# Mutational analysis of a nanobody designed against YecD

The target was the bacterial isochorismatase family protein YecD: MKSALLVIDVQEGLFTPPPADAGAVVERINRLSAGARKAGAPVIFIQHQTAHQELPHGSDAWRLHAGLQVEEGDHRVEKTTPDSFLRTRLGPLLIANGVSRLVICGYSTEFCVDTTTRRAAGLGYPVTLAADAHTSHDKPHASGRQIREHHNATLSNIESFGVAINALPTADVRF

The starting binder was a 113-residue nanobody: QVQLQESGGGLVQAGGSLRLSCAASGNTFGLFAMGWYRQAPGKEREFVAAIDESGVTDYADSVKGRFTISRDNAKNTVYLQMNSLKPEDTAVYYCASGAAKYWGQGTQVTVSS

Backbone model:
Amino acid sequence: MKSALLVIDVQEGLFTPPPADAGAVVERINRLSAGARKAGAPVIFIQHQTAHQELPHGSDAWRLHAGLQVEEGDHRVEKTTPDSFLRTRLGPLLIANGVSRLVICGYSTEFCVDTTTRRAAGLGYPVTLAADAHTSHDKPHASGRQIREHHNATLSNIESFGVAINALPTADVRF
Amino acid sequence: QVQLQESGGGLVQAGGSLRLSCAASGNTFGLFAMGWYRQAPGKEREFVAAIDESGVTDYADSVKGRFTISRDNAKNTVYLQMNSLKPEDTAVYYCASGAAKYWGQGTQVTVSS
Repeated sequence: MKSALLVIDVQEGLFTPPPADAGAVVERINRLSAGARKAGAPVIFIQHQTAHQELPHGSDAWRLHAGLQVEEGDHRVEKTTPDSFLRTRLGPLLIANGVSRLVICGYSTEFCVDTTTRRAAGLGYPVTLAADAHTSHDKPHASGRQIREHHNATLSNIESFGVAINALPTADVRF
Repeated sequence: QVQLQESGGGLVQAGGSLRLSCAASGNTFGLFAMGWYRQAPGKEREFVAAIDESGVTDYADSVKGRFTISRDNAKNTVYLQMNSLKPEDTAVYYCASGAAKYWGQGTQVTVSS
């Protein structure tokens, strides 16, 4: 089975101000992407964009976070919803690269990471969620760390998709 | 369960055209992306074209401008229109779903010089 790494929405505007553990999360994402490239697994950076305001295509806010290590062979996918597959080239790109399972990391845990993880499982992709490599901002009802911990437990407990969702620390993720 | 069945292969002269079909049957609810691959004798299977349920496509460089992938969601069928065929297009063509979950049996395309 061939894996791909999805790095969801790790973008300048979304990390300004920084979400919970931002520096550590970016460092872990760089460890994941390096591991993926070494194993011949595609690295796919997903960028969210809006028609106006926060994340217009091509703006400084829209650009990938400067701390990310990006290599020439990596892929970019642009999206306008929390679902990285919906009306994007992600589905065809995964087919073109012979991908049959996914490793997911990025931002935000409770929106784009959550939505894309569930969608991937529903489409038949086994998912490894990098448990310490996704994050969110603190909210009035929960800290970013609480949100991350909750989603690691919840997403990995969903059994009815017919494929597994596992939540593993970055150090335990294999490509 | 989903079953994928290719058809439309055959023998064709160089410069000619063929249209392959991939019919999906069974529980096709939620089929999202579909693709065509090919395998020539003694070679590894290679990607040809892919399409998602919204019509977003991707193509291998070797077939761009000559092949067109399309789908008819009402019929659960994906097509590959192959124009300007060359002898190097000779292969068994396979239809597959995303995540490599379901594969067809393959259909032979032979392009004579």

The site centred on the target helix bearing Arg89, Gly91, Pro92, Ile95 and Ala96, with Phe85, Leu123 and Tyr125 nearby. All three CDR loops of the nanobody met this surface, as did its framework residues Tyr37 and Phe47. Residues are numbered sequentially along each chain, not by an antibody scheme, and all mutations were in the binder. No experiments stand behind the structures or binding outcomes; both are computed predictions.

## 1. Asp52Thr

Asp52, in CDR2, rested against target Pro92. With threonine in its place, the modelled interaction became much weaker. No reliable binding pose emerged, so contacts could not explain the loss, although a β-branched side chain may fit poorly here.

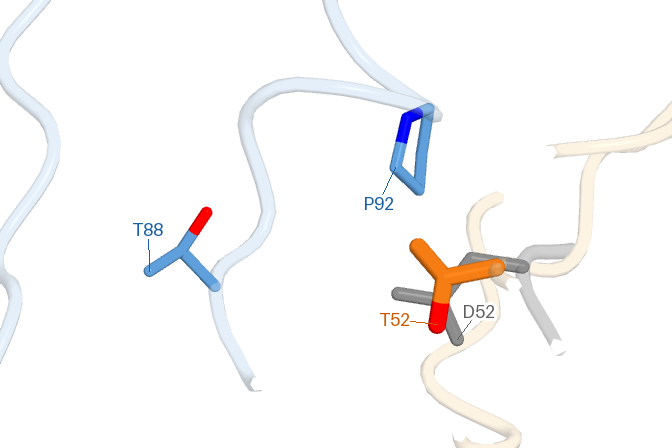
Asp52Thr is shown with the old side chain in gray, the new one in orange, and target Thr88 and Pro92 in blue. These views use one predicted model apiece and draw its polar contacts as dashes; a bond that most other predictions lack is treated as absent in the text.

## 2. Asp58Glu + Gly98Asn

Asp58 in CDR2 grazed target Pro92, Leu93 and Ala96, while Gly98 in CDR3 just reached target Ile95 and Tyr125. The double mutation greatly strengthened the modelled interaction, and this mutant became the parent sequence.

Glu58 formed a salt bridge with target Arg89 and lay against Pro92, probably helped by the reach of its extra methylene. Asn98 hydrogen-bonded to the backbone of target Leu123. Either mutation, or both, could account for the gain.

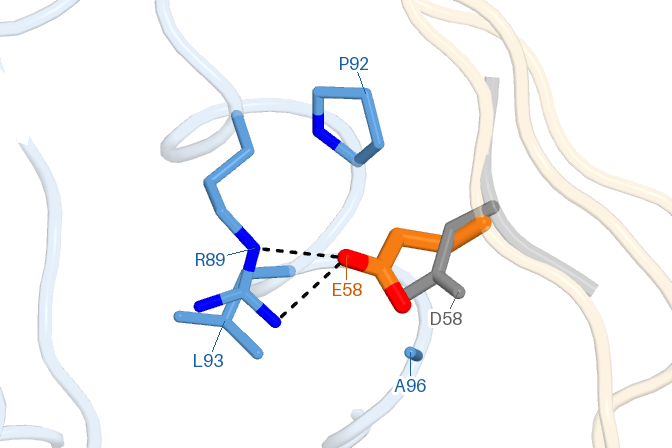
Asp58Glu is shown with target Arg89, Pro92, Leu93 and Ala96.

## 3. Ala50Gln + Ala99Pro

Ala50 in CDR2 sat against target Pro92 and Ile95. Ala99 in CDR3 contacted target Tyr125 and made a backbone hydrogen bond to it. The mutant's modelled interaction was far weaker, with no dependable pose. Glutamine may have crowded the helix, or proline may have disturbed CDR3; this mutant alone could not distinguish the two.

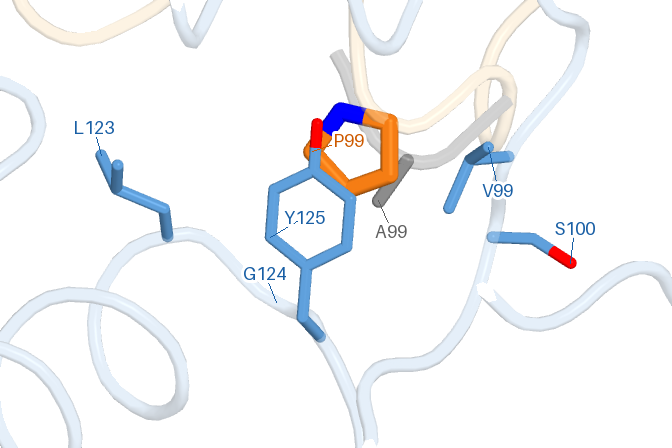
Ala99Pro is overlaid on the parent's pose, beside target Val99, Ser100 and Leu123 to Tyr125.

## 4. Ala33Val

In the parent sequence, Ala33 of CDR1 lightly touched target Ile95. Valine weakened the modelled interaction sharply, even though it contacted target Gly91, Pro92 and Ile95. Its added bulk may have kept the nanobody from seating closely on the helix.

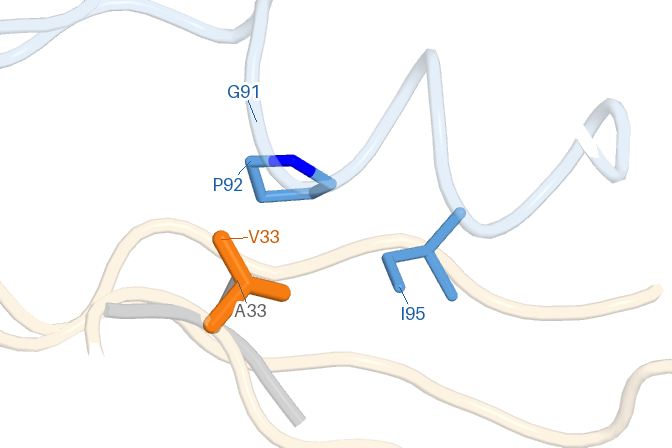
Ala33Val is shown with target Gly91, Pro92 and Ile95.

## 5. Asn98Val

Asn98 supplied the CDR3 hydrogen bond to the backbone of target Leu123. The modelled interaction became weaker with valine. The new residue made nonpolar contacts with target Ile95, Leu123 and Tyr125, which apparently did not compensate for the lost bond.

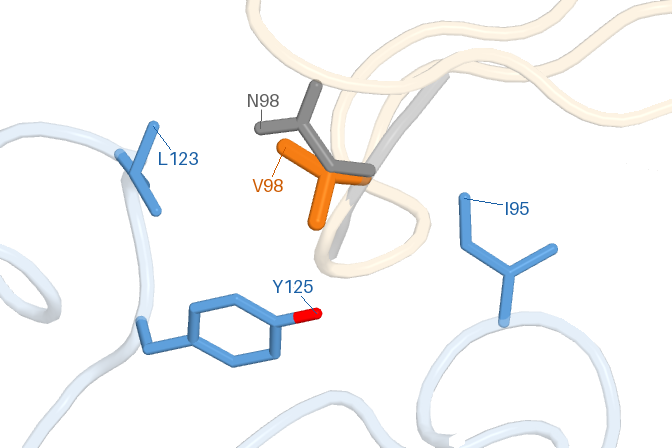
Asn98Val appears beside target Ile95, Leu123 and Tyr125.

## 6. Gly35Thr

Gly35, at the end of CDR1, made marginal contact with target Ile95. Threonine left the modelled interaction much weaker, and the nanobody could not be placed with confidence. There may be little room for a side chain at this position.

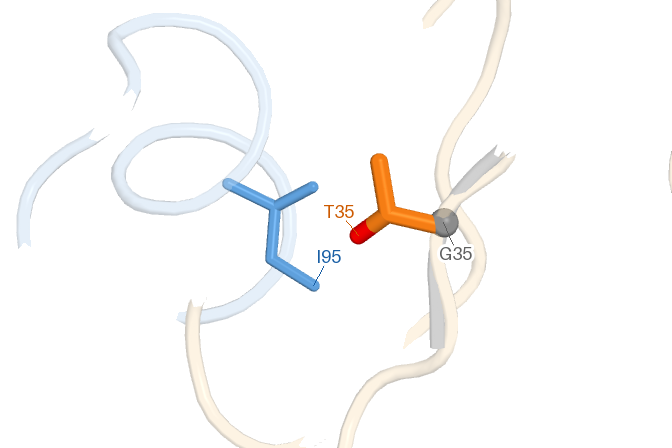
Gly35Thr is overlaid on the parent's pose near target Ile95.

## 7. Ala50Leu

The methyl group of Ala50 lay against target Pro92 and Ile95. A large weakening of the modelled interaction followed its replacement by leucine, and no reliable pose was found. Together with the earlier glutamine-containing mutant, this suggested a size limit regardless of polarity.

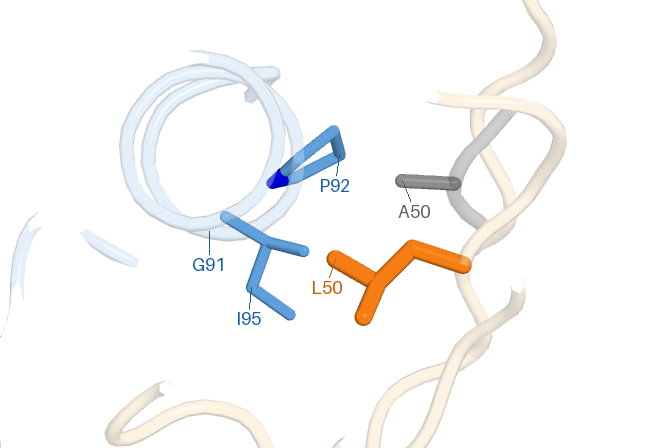
Ala50Leu is shown with target Gly91, Pro92 and Ile95.

## 8. Asn98Lys

Lysine replaced the asparagine that bonded to the backbone of target Leu123. The modelled interaction became far weaker, leaving no trustworthy pose. A long, charged side chain was probably hard to accommodate beside the largely nonpolar target residues Ile95, Leu123 and Tyr125.

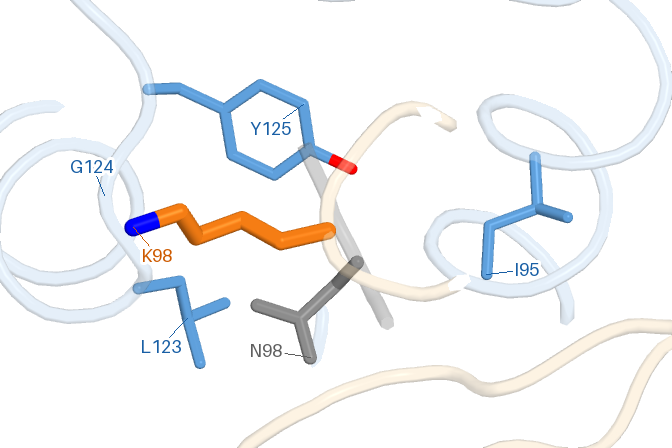
Asn98Lys is shown with target Ile95, Leu123, Gly124 and Tyr125.

## 9. Ile51Ala

Ile51 in CDR2 only brushed target Pro92. Shortening it to alanine left the modelled interaction essentially unchanged, and the parent sequence was kept. Ala51 retained the faint contact. A salt bridge between binder Glu53 and target Arg119 disappeared, which suggested that this pair contributed little.

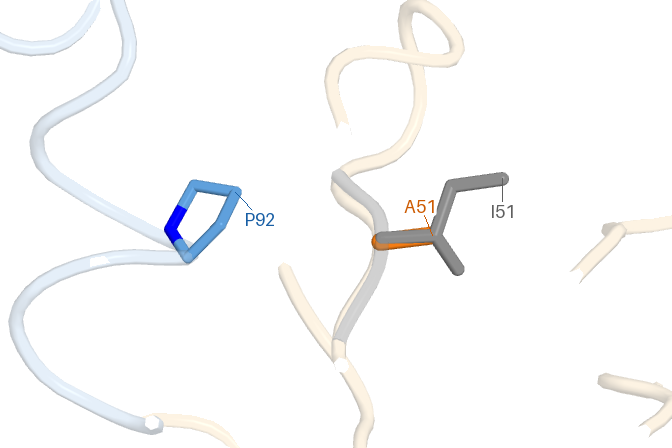
Ile51Ala appears beside target Pro92.

## 10. Val56Ile

Val56 in CDR2 rested on target Arg89 and Pro92. The modelled interaction grew stronger with isoleucine, and the mutant became the parent sequence. Ile56 kept the contact with target Arg89 and met Arg87 and Thr88 in place of Pro92. One extra carbon seemed to improve the fit against the loop preceding the helix.

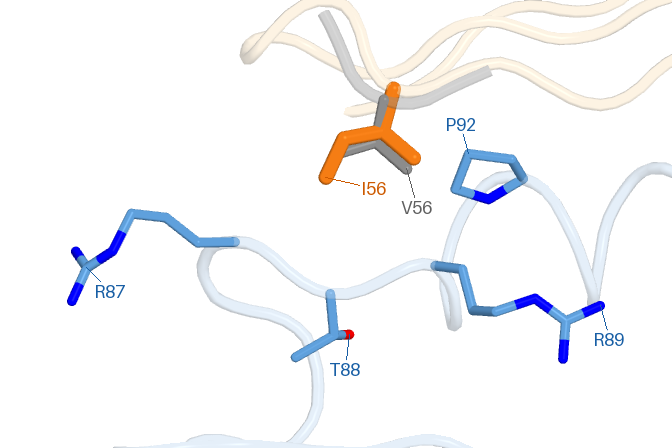
Val56Ile is shown with target Arg87, Thr88, Arg89 and Pro92.

## 11. Met34Glu

Met34 in CDR1 had only slight contact with target Ile95. Glutamate made the modelled interaction much weaker. Glu34 lay against Ile95, but binder Phe32 lost its contacts with target Phe85 and Leu123, and binder Asn98 lost its hydrogen bond. This methionine usually points into a nanobody's core, so a charge there may have distorted the adjoining loops.

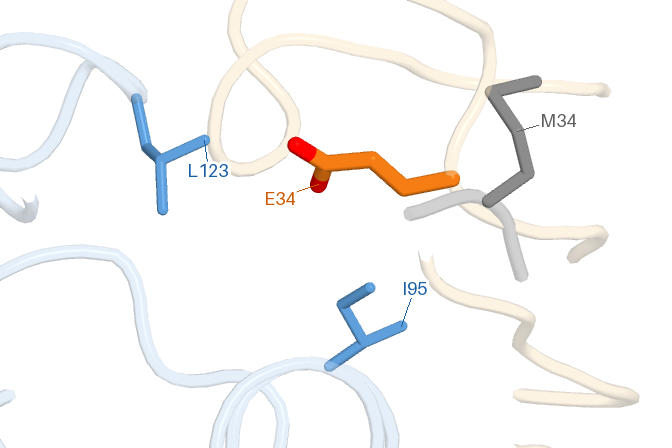
Met34Glu is shown with target Ile95 and Leu123.

## 12. Ile51Val

Ile51, still just within reach of target Pro92, was changed to valine. The modelled interaction stayed about the same, and the mutation was not carried forward. Val51 touched Pro92 equally lightly. As with alanine, side-chain size here appeared to matter little to the interface.

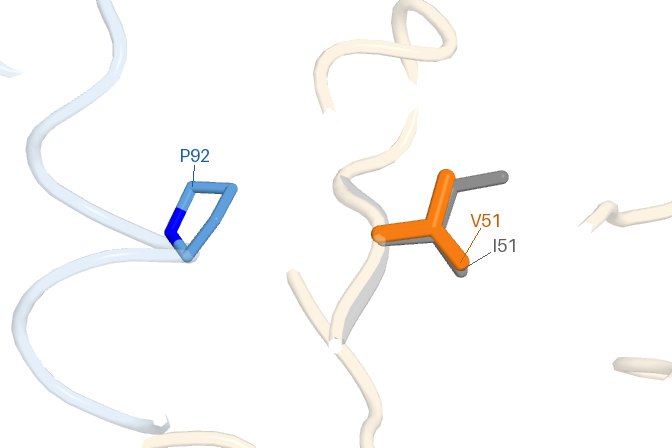
Ile51Val appears beside target Pro92.

## 13. Ala99Pro

Ala99, which contacted target Tyr125 and made a backbone hydrogen bond to it, was now mutated alone. The result was a stronger modelled interaction and a new parent sequence.

Pro99 gave up the hydrogen bond but lay against target Ser100, Gly124 and Tyr125. Binder Phe32 and Ala33 gained contacts with target Gly91, and binder Tyr37 gained a hydrogen bond to the backbone of target Gly98. The salt bridge from binder Glu53 to target Arg119 was lost. Proline's rigid ring may have held CDR3 in a shape that seated the whole binding face better. This also pointed to Ala50Gln as the likely liability in mutant 3, although the two parents differed at position 56.

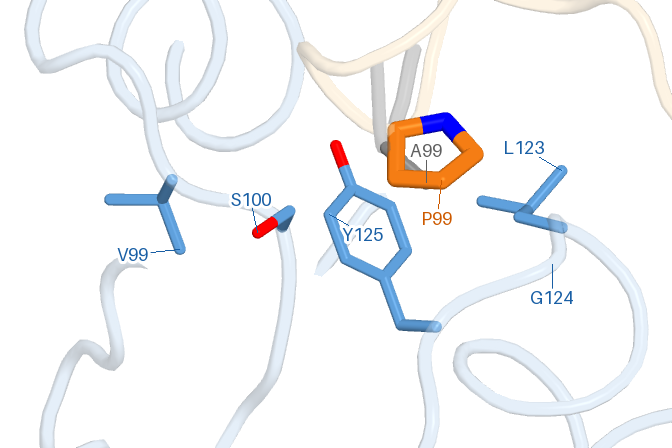
Ala99Pro is shown with target Val99, Ser100 and Leu123 to Tyr125.

## 14. Ser97Thr

Ser97, at the base of CDR3, grazed target Ile95. With one added methyl group, the modelled interaction weakened greatly.

Thr97 made no consistent target contact. Binder Ala33 lost target Gly91, and binder Tyr37 lost both its packing against target Ile95 and its bond to target Gly98. Binder Glu53, Ile56 and Asn98 gained contacts with target Arg119, Pro92 and Ile95, respectively. The branched side chain probably acted indirectly, by shifting how the nanobody sat.

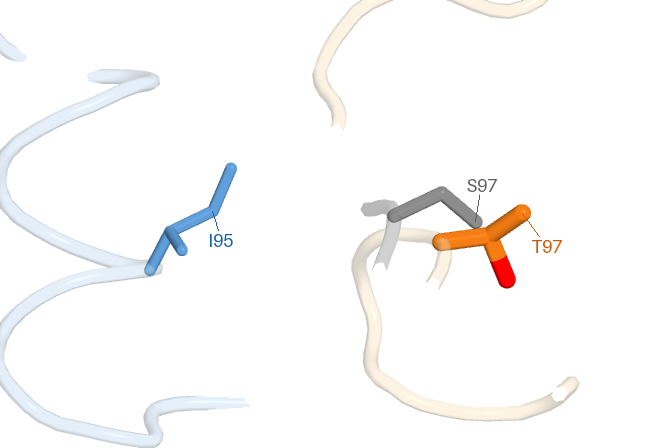
Ser97Thr appears beside target Ile95.

## 15. Phe32Tyr + Lys101Glu

Phe32 in CDR1 nestled among target Phe85, Gly91 and Leu123, and Lys101 in CDR3 lay along target Met1 and Ser100. The modelled interaction was much weaker in the double mutant.

Tyr32 kept those ring contacts and added target Tyr125, while Glu101 hydrogen-bonded to target Ser100. Binder Ala33 exchanged target Gly91 for Ile95, and binder Glu53 and Ile56 regained target Arg119 and Pro92. However, the hydrogen bonds from binder Tyr37 to target Gly98 and from binder Asn98 to target Leu123 were lost. These losses may have outweighed the gains, but the effects of the new hydroxyl and the charge reversal could not be separated.

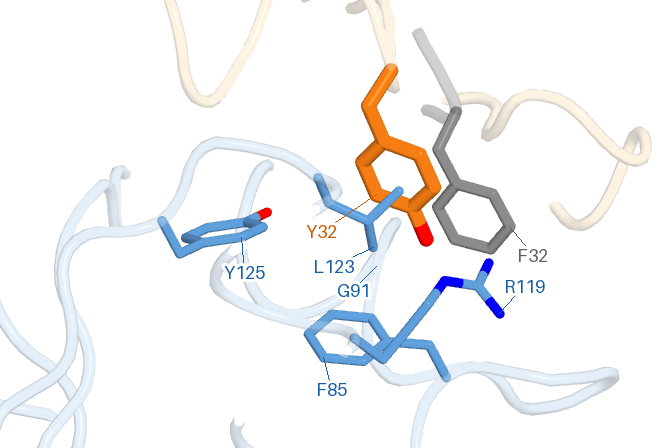
Phe32Tyr is shown with target Phe85, Gly91, Arg119, Leu123 and Tyr125.

## 16. Phe32Trp + Asn98Met

Phe32 contacted target Phe85, Gly91 and Leu123, while Asn98 bonded to the target Leu123 backbone and rested on Tyr125. Enlarging both residues made the modelled interaction far weaker.

Trp32 kept the same partners, and Met98 contacted target Phe85, Gly91, Ile95 and Tyr125 without making the hydrogen bond. Binder Tyr37 lost its bond to target Gly98, and binder Ala100 lost contact with target Ile95 and Gly98. The two larger side chains may have overfilled a shared patch, though neither was tested alone.

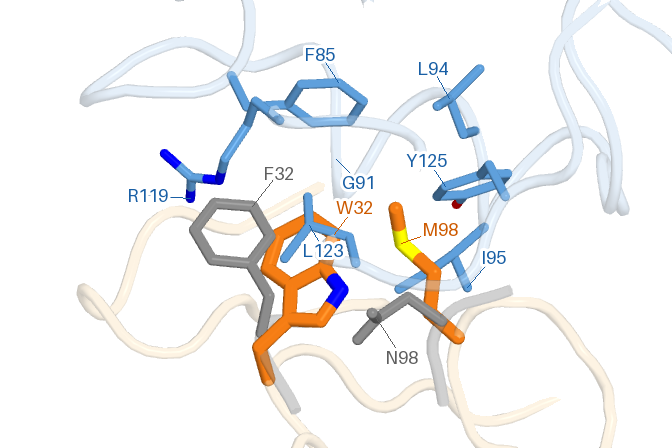
Phe32Trp + Asn98Met is shown with target residues including Phe85, Gly91, Ile95, Leu123 and Tyr125.

## Final design

The best design carried Val56Ile + Asp58Glu + Gly98Asn + Ala99Pro: QVQLQESGGGLVQAGGSLRLSCAASGNTFGLFAMGWYRQAPGKEREFVAAIDESGITEYADSVKGRFTISRDNAKNTVYLQMNSLKPEDTAVYYCASNPAKYWGQGTQVTVSS

Its modelled interaction was far stronger than that of the starting nanobody, and its interface was predicted with confidence.

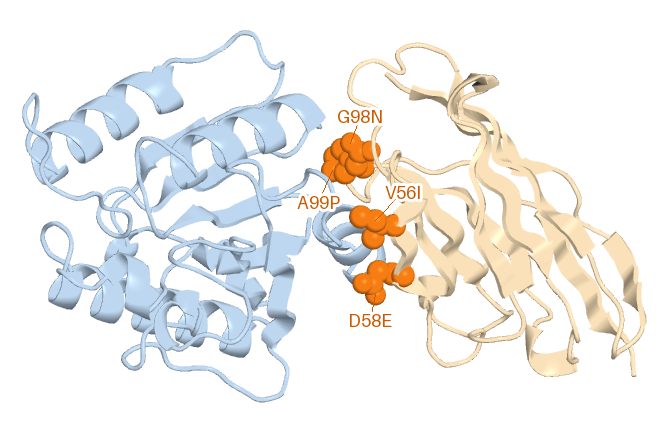
The final complex is shown with the target in pale blue, the binder in pale orange and the mutated side chains as orange spheres.

## What the target wants from a binder

The predictions favored a close fit over target Gly91, Pro92 and Ile95, made by small binder residues: Ala33, Gly35, Ala50 and Ser97. Around them, binder Phe32 covered target Phe85 and Leu123, binder Phe47 met target Ala96, and binder Tyr37 hydrogen-bonded to the target backbone.

In CDR2, the preferred combination was aspartate at 52, isoleucine at 56, and a glutamate at 58 that reached target Arg89. Position 51 tolerated smaller nonpolar residues. In CDR3, the predictions favored a compact, neutral hydrogen-bonding residue at 98, directed at the target Leu123 backbone, followed by proline at 99. Binder Ala100 and Lys101 extended the interface along the target loop after the helix.

The predictions argued against added bulk facing the helix, threonine at binder position 52, charge at 34, and valine or lysine at 98. Larger rings at 32 also fared poorly, though they were tested only in double mutants. Extra contacts alone were a poor guide, since several mutants gained them while their modelled interaction weakened.